# Mutating a minibinder against a Desulfoluna tRNA methyltransferase

The target was tRNA (guanine-N(7)-)-methyltransferase from Desulfoluna.

Target sequence: MAKKKLMRYEEIHNFPNVIYTEIVDAENRIVSRNWDEHAFEKAQDTVVEIGCGRGEYCIDLARRNPHKNYVGVDLKADRLYIGALKAKEEGLTNVMFVRIRVEYLIPFLGDQKLSEAWITFPDPYNRTVNGRKRLTAGTFLDVYRHIVEPGALLHLKTDDPTLYEFSLESLKENGAEILFHTNDLYSVTEELGDATAVQTTYEKRYIKEGRLIKYIRFCLN

Starting binder sequence: MSEEEKKEKERKELLEVLKDGVVQLKDRLNMLKNAINEGDIEKMKESSQKVKDTLQAMKFIIEDLEQ

Folding the sequences together gives this model.
């Protein structure tokens, strides 16, 4: 019902595990709470999921890795509402969500550097005209390079073959070091940690539909 | 359902939510008007905040429609 959804959009302001931002007109500056006001309970390495949607992946990561902090980033408030509510109901204190455009993560994080980044099942933007919107396009790689620590691992998981091939090309063109990649993640014998250990409900559905899950591990030095 | 059909259905749903937002905004503006007529400052504060909440929700809905 439309009333239920309207209520979600109203309520998300009150969630302590959600940070939202507002861009003022002048020079696209961010007017919102800074990162320090929403510090995690524990000072530990912070990992980001870019385009987290409903947050299932970063919630599973946070559950498996209580010694790390996780930030799920997305633009769609009603998706973040679902993830934030789930994390709260599970009592997870090492995961937070930020409603922000990826381009604004640099000023938002300030001097904070992230130890690792996950880009999981992003919108592939399969039409060629939309290539610059892909989360592995060069302008986004520049953002990731600024916000992560030197040597940080970045991960892409996708079922989309066009995005996979685009991402390999984009990484090479933008000076990334590709450490590992596969067109079929679950056929490999290597130990790949959370890349294979974490499977969301939508990823399992893709596998049942016969889709291959592609994976790229890289650094942006 | 195709990805294009899913996106169109989601878009139509968000537009309906936005219409409900307009109705709620009208109701909350009436609440504020009544608080003003009564001279009740605490009710003015409460109803003014509710107007702001609806506007912020509608802003988020519009931003989601842009995606």

All structures and binding effects described here were computed, and none has been tested experimentally.

## Round 1: G21F and A57Y

Binder G21, in helix 1, grazed target L6, while A57, in helix 2, packed against target Y9 and E10. In the models, G21F with A57Y seemed to hurt binding. No reliable pose emerged, perhaps because one or both rings lacked room against the target helix.

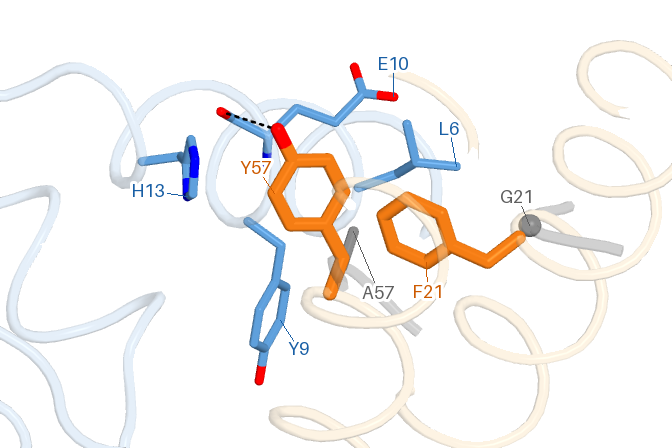
A57Y and G21F near target L6, Y9, E10 and H13, with old side chains in gray, new ones in orange and target residues in blue. Only one of the repeated predictions is pictured each time, with dashes for its possible hydrogen bonds; a bond that most other predictions lack is treated as absent in the text.

## Round 2: R28Q and K59E

R28Q and K59E replaced binder residues that formed salt bridges with target E10 and E22, respectively. Compared with the incumbent, still the starting design, the pair was predicted to reduce affinity. The variant could not be placed confidently. Both positive partners of these glutamates were gone, and the new acid may have repelled target E22.

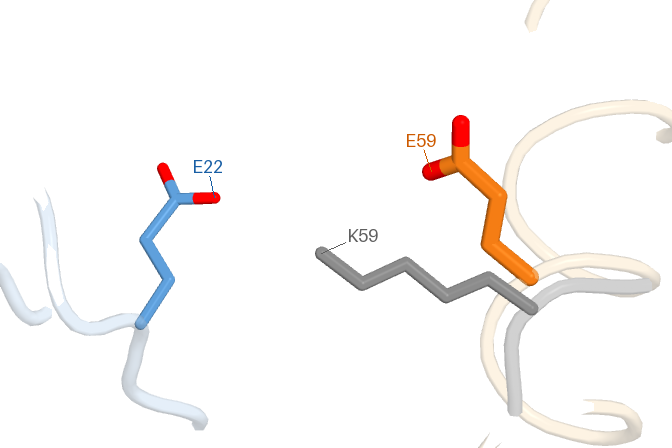
K59E beside target E22.

## Round 3: E10Y, R28A and D64I

Binder E10 brushed target K76 and R79, and R28 paired with the target's own E10. Binder D64 hydrogen-bonded to target Y9, packed against Y9 and K76, and lay near the like-charged D78. Predicted binding after E10Y, R28A and D64I was worse than the incumbent's. No dependable pose was found. Alanine cannot form a salt bridge, nor isoleucine a side-chain hydrogen bond, and either loss may have contributed.

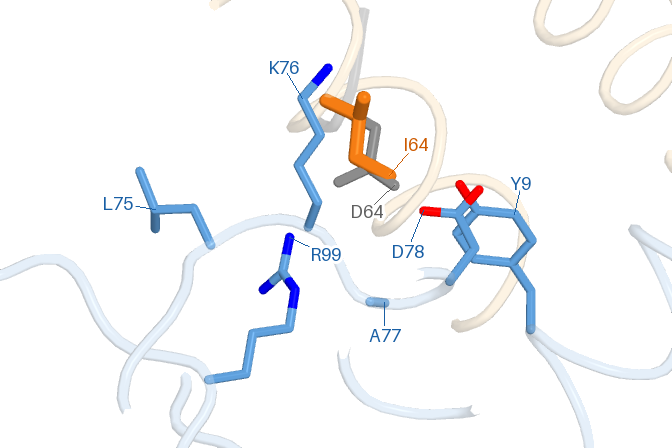
D64I near target Y9, K76, D78 and R99, with the variant laid onto the earlier design's pose.

## Round 4: V17T and A57V

Binder V17 rested on target A2, K5 and L6, and A57 on target Y9 and E10. V17T with A57V appeared to weaken modeled binding. The pose was uncertain. Threonine is about the size of valine, so crowding from the added branch at position 57 was the more plausible cause.

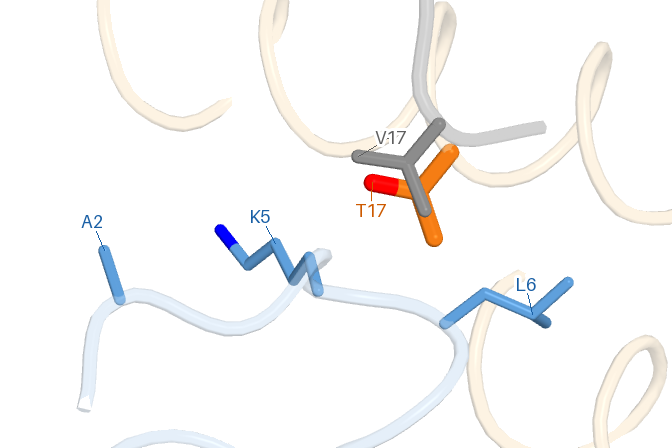
V17T beside target A2, K5 and L6.

## Round 5: E13K, F60L and D64E

Binder E13 formed a salt bridge with target K5, F60 packed against target Y9, I12, H13, Y20 and A77, and D64 engaged target Y9 and K76. Together, E13K, F60L and D64E were predicted to enhance affinity, and all three were carried forward.

Binder K13 packed against target K5 without the charge pairing. L60 covered less surface, resting on target Y9 and R99 and making a backbone hydrogen bond with R99. E64 kept the aspartate's contacts and added packing on target L75, a hydrogen bond to the A77 backbone and a salt bridge with R99. The longer reach of glutamate may have explained the gain, although no mutation was tested alone.

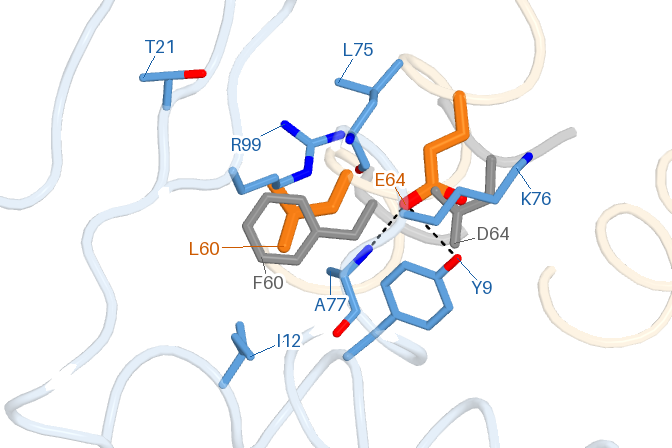
D64E and F60L among target Y9, I12, L75, K76, A77 and R99.

## Round 6: E10Q and T54K

Binder E10 lay at the fringe of target K5 and K76, and T54 hydrogen-bonded to target E10. Computed binding after E10Q and T54K was far worse than that of the new incumbent. No convincing pose remained. Lysine could in principle pair with target E10, but may have been too long for a site occupied by threonine.

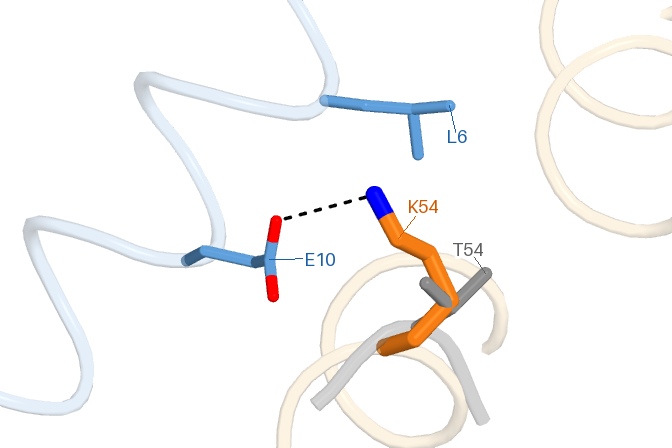
T54K near target L6 and E10.

## Round 7: A57G and L60F

Binder A57 packed against target Y9 and E10, and L60 against target Y9 and R99. In the models, A57G with L60F seemed to help binding greatly, and this variant became the incumbent.

The restored phenylalanine regained target I12, H13, Y20 and A77 while keeping Y9, R99 and the backbone hydrogen bond. G57 only skimmed target Y9 and E10, but nearby, binder D53 gained a hydrogen bond to target N14 and T54 gained packing on target E10. Binder Q24 lost its hydrogen bond to that glutamate. Removing the methyl group may have let helix 2 settle closer while the ring filled out the site.

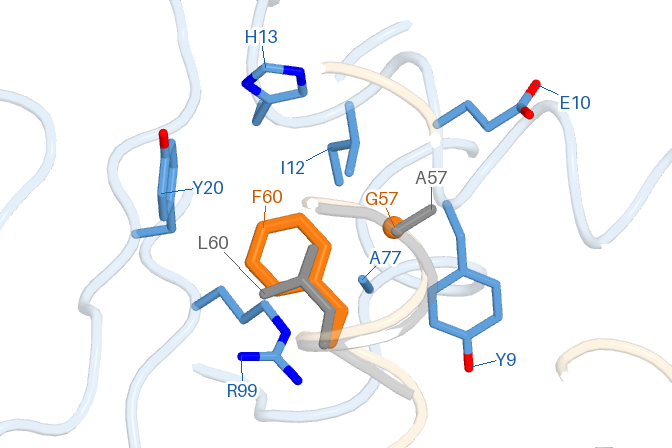
L60F and A57G against target Y9, E10, I12, H13, Y20, A77 and R99.

## Round 8: V17T and Q67Y

Binder V17 lay against target K5 and L6, while the terminal Q67 packed on target L75 and hydrogen-bonded to R101. Relative to the incumbent, V17T with Q67Y was predicted to raise affinity, and both mutations were kept.

T17 retained the valine's contacts, and Y67 packed against both target L75 and R101. A ring suits leucine and the flat face of arginine, so it may have outweighed the lost hydrogen bond. The tolerance of T17 here also pointed toward A57V as the problem in round 4.

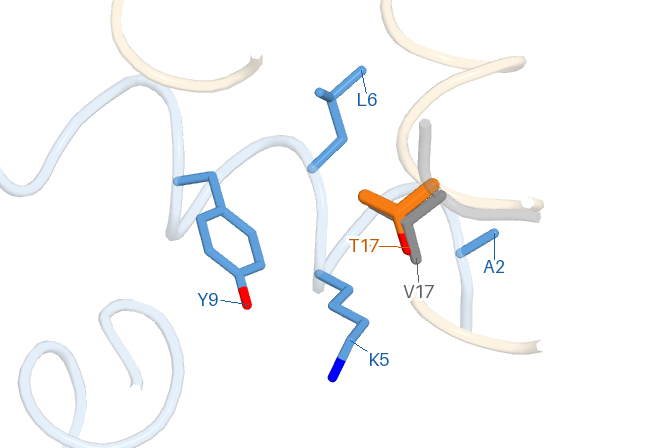
V17T near target A2, K5, L6 and Y9.

## Round 9: G21Y and D53A

Binder G21 had only marginal contact with target L6, whereas D53 packed on target E10 and hydrogen-bonded to H13 and N14. Predicted binding after G21Y and D53A fell far below the incumbent's. As with the earlier ring at position 21, no reliable pose emerged. Crowding there, loss of the aspartate's hydrogen bonds, or both could have been responsible.

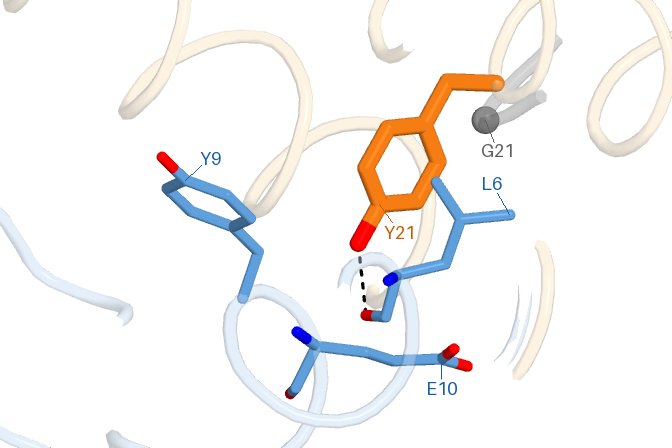
G21Y near target L6, Y9 and E10.

## Round 10: Q24Y and K52R

Binder Q24 packed against target L6, and K52 grazed target H13. Q24Y with K52R seemed to impair modeled binding. Y24 reached target K3 as well as L6, while R52 made no lasting contact. Binder T54 lost its packing on target E10, and K7 approached the like-charged target K133. These indirect changes may have offset the ring's added contact.

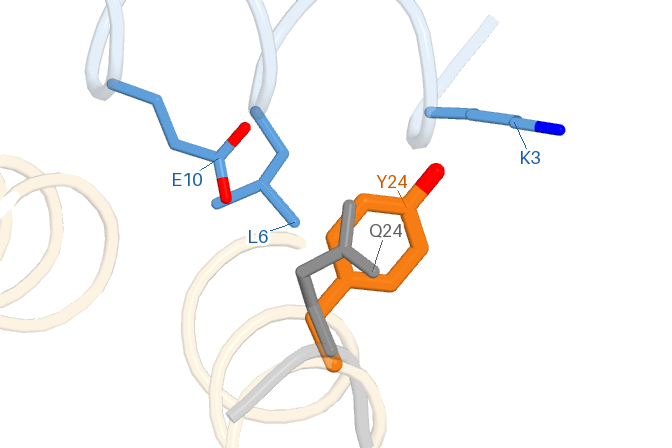
Q24Y near target K3, L6 and E10.

## Round 11: D20E and D53E

D20E and D53E each lengthened an acidic side chain. Binder D20 had brushed target A2, K3 and L6, and D53 had engaged target E10, H13 and N14. The pair was predicted to reduce affinity sharply relative to the incumbent.

E20 only grazed target L6. E53 kept target E10 and N14 but lost the hydrogen bond to H13, and binder Q56 lost its packing on target Y20. The shorter aspartate probably fitted this polar site better.

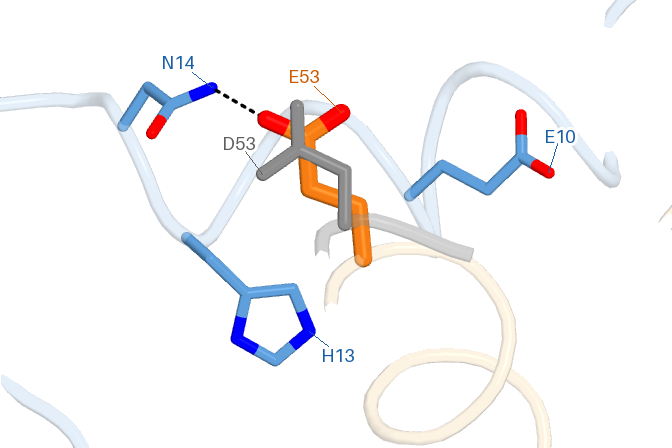
D53E beside target E10, H13 and N14.

## Round 12: Q24I, I61F and Y67W

Binder Q24 packed on target L6, I61 on target Y9, and Y67 on target L75 and R101. Computed binding after Q24I, I61F and Y67W was much worse than the incumbent's. The variant had no trustworthy pose, so the cause remained unresolved, although the larger side chains at 61 and 67 may have overfilled their sites.

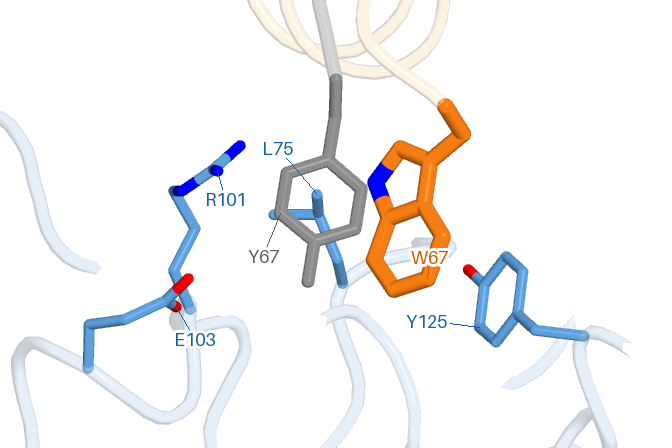
Y67W near target L75, R101, E103 and Y125.

## Round 13: E3R and F60D

Binder E3 packed on target Y125 and hydrogen-bonded to the backbone of Y125 and N126, close to the like-charged D123. Binder F60 filled the site around target Y9 and Y20. In the models, E3R with F60D seemed to hurt binding.

R3 instead packed on target P124 and formed a salt bridge with D160. D60 gained hydrogen bonds to target H13 and Y20 and a salt bridge with R99, but gave up packing on I12, H13 and A77. The new polar contacts apparently did not repay the loss of the ring and the loop hydrogen bonds.

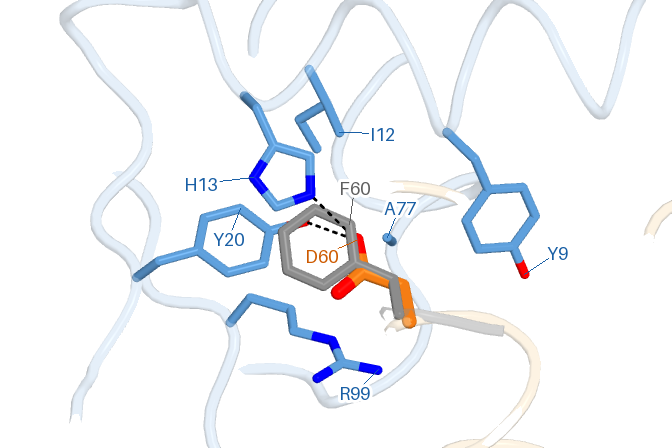
F60D among target Y9, I12, H13, Y20, A77 and R99.

## Round 14: K52S, G57Y and F60Y

Binder K52 lightly touched target H13, G57 skimmed target Y9 and E10, and F60 packed broadly around target Y9 and Y20. Compared with the incumbent, K52S, G57Y and F60Y were predicted to lower affinity greatly. No credible pose was obtained, as with every variant carrying a residue larger than alanine at 57. That pattern suggested crowding and left the effect of the hydroxyl at 60 unknown.

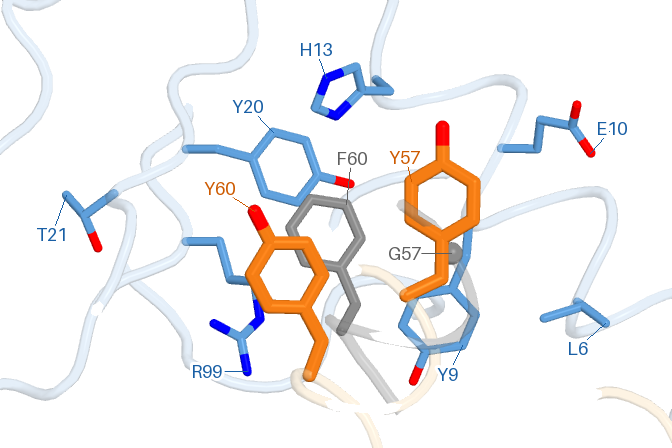
F60Y and G57Y near target Y9, E10, H13, Y20 and R99.

## Round 15: Q49S and T54N

Binder Q49 grazed target H13 and N14, and T54 both packed on and hydrogen-bonded to target E10. Predicted binding after Q49S and T54N was poorer than the incumbent's. S49 had no persistent contact, and N54 only brushed target E10. Binder Q24 gained a hydrogen bond to that glutamate, but this apparently did not replace the close fit of threonine.

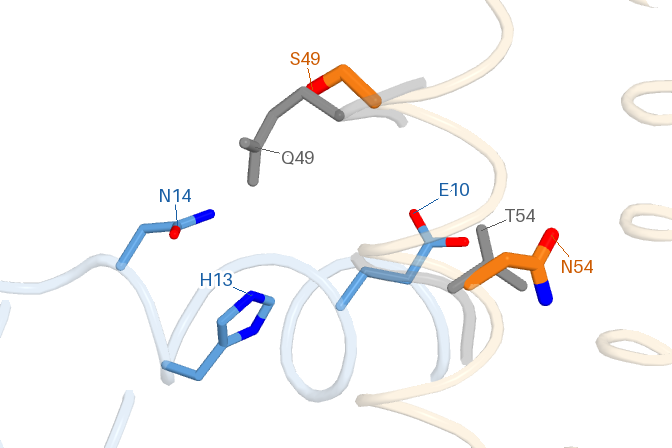
T54N and Q49S near target E10, H13 and N14.

## Round 16: L14I, F60L and Y67H

Binder L14 made light contact with target K5 and Y9, F60 occupied the site around target Y9 and Y20, and Y67 rested on target L75 and R101. L14I, F60L and Y67H together appeared to weaken modeled binding severely.

I14 made no consistent contact, and L60 again reached only target Y9 and R99. H67 left the tyrosine's site and grazed target K76, Y125 and K133, while binder E3 lost its hold on target Y125 and N126. Reduced packing was a likely cause, which suggested that round 5 had improved despite F60L.

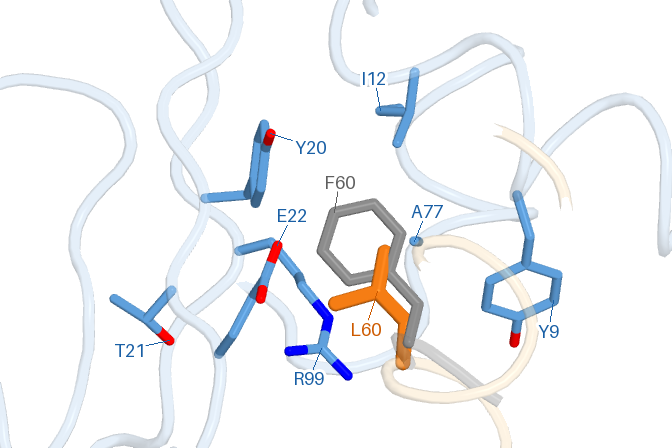
F60L near target Y9, I12, Y20, A77 and R99.

## Round 17: T54V, Q56E and F60D

Binder T54 hydrogen-bonded to target E10, Q56 packed on target H13 and Y20, and F60 lay against those same rings and Y9. T54V, Q56E and F60D were predicted to reduce affinity far below the incumbent's.

The binder shifted on the target. V54, lacking a hydroxyl, only skimmed target E10. E56 hydrogen-bonded to target Y20 and paired with R99, while D60 hydrogen-bonded to target Y9 and paired with K76, near the like-charged D78. Binder E3 again lost its loop contacts. Without the phenyl ring and threonine hydroxyl, helix 2 may have lacked the anchors that fixed its position.

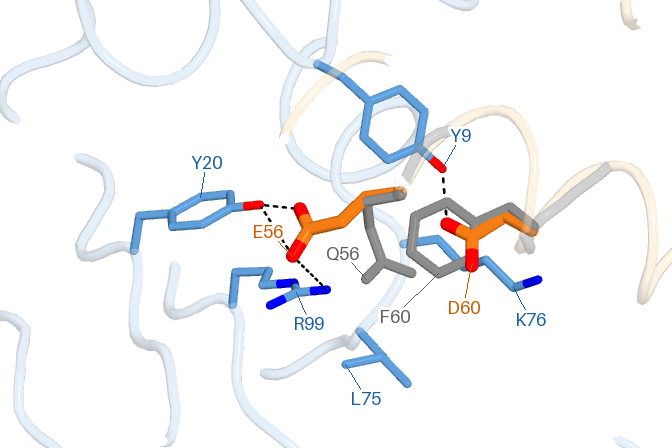
F60D and Q56E near target Y9, Y20, K76 and R99, with the old binder laid onto the new pose.

## Round 18: E10K and D20E

In the incumbent, binder E10 formed a salt bridge with target K76, and D20 brushed target A2, K3 and L6. Computed binding after E10K and D20E was worse than the incumbent's. K10 had no stable contact, and E20 packed on target A2. Reversing the charge beside target K76 was a plausible cause, though D20E had also appeared in a poorer variant in round 11.

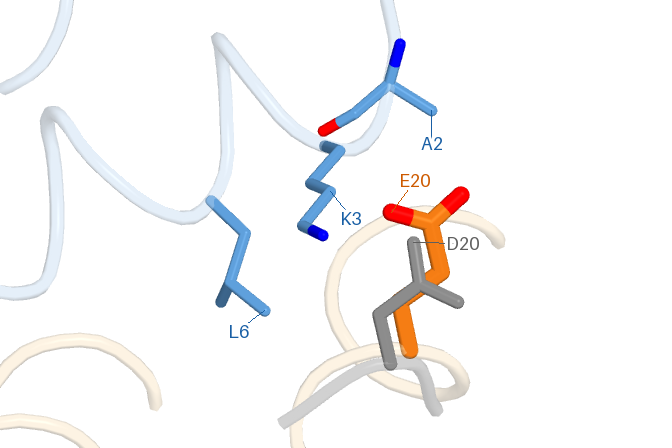
D20E near target A2, K3 and L6.

## The best design

The round 8 design was the best overall, with a confidently modeled interface and far better predicted binding than the start. It carried E13K, V17T, A57G, D64E and Q67Y, with F60 restored.

Final binder sequence: MSEEEKKEKERKKLLETLKDGVVQLKDRLNMLKNAINEGDIEKMKESSQKVKDTLQGMKFIIEELEY

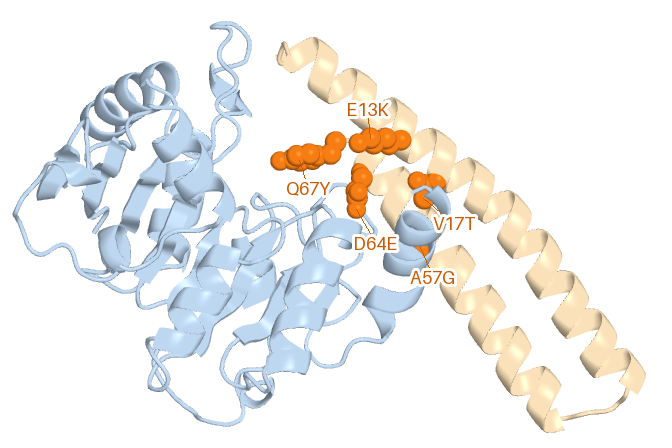
The whole final complex, with the target in pale blue, the binder in pale orange and side chains that differ from the start as orange spheres.

## What the predictions favor for this target

Because mutations were always combined, preferences at single positions remain inferences. Binder helix 2 carried most of the modeled interface. The predictions favored phenylalanine at 60, against target Y9, I12, H13, Y20, A77 and R99, with glycine at 57 and isoleucine at 61 beside target Y9. Around this core they favored aspartate at 53 for target H13 and N14, threonine at 54 for target E10, glutamate at 64 for target Y9, R99 and the A77 backbone, and tyrosine at 67 for target L75 and R101.

The best model also matched charges, pairing binder R28 and K59 with target E10 and E22, and binder E4, E10 and E63 with target R127, K76 and R99. In helix 1, binder E3 held the target backbone at Y125 and N126, while T17 and Q24 covered target L6.

The predictions argued against rings at binder position 21, anything larger than alanine at 57, leucine or aspartate in place of F60, the replacements tried for D53 and T54, and removing or reversing the charges at 10, 28 and 59.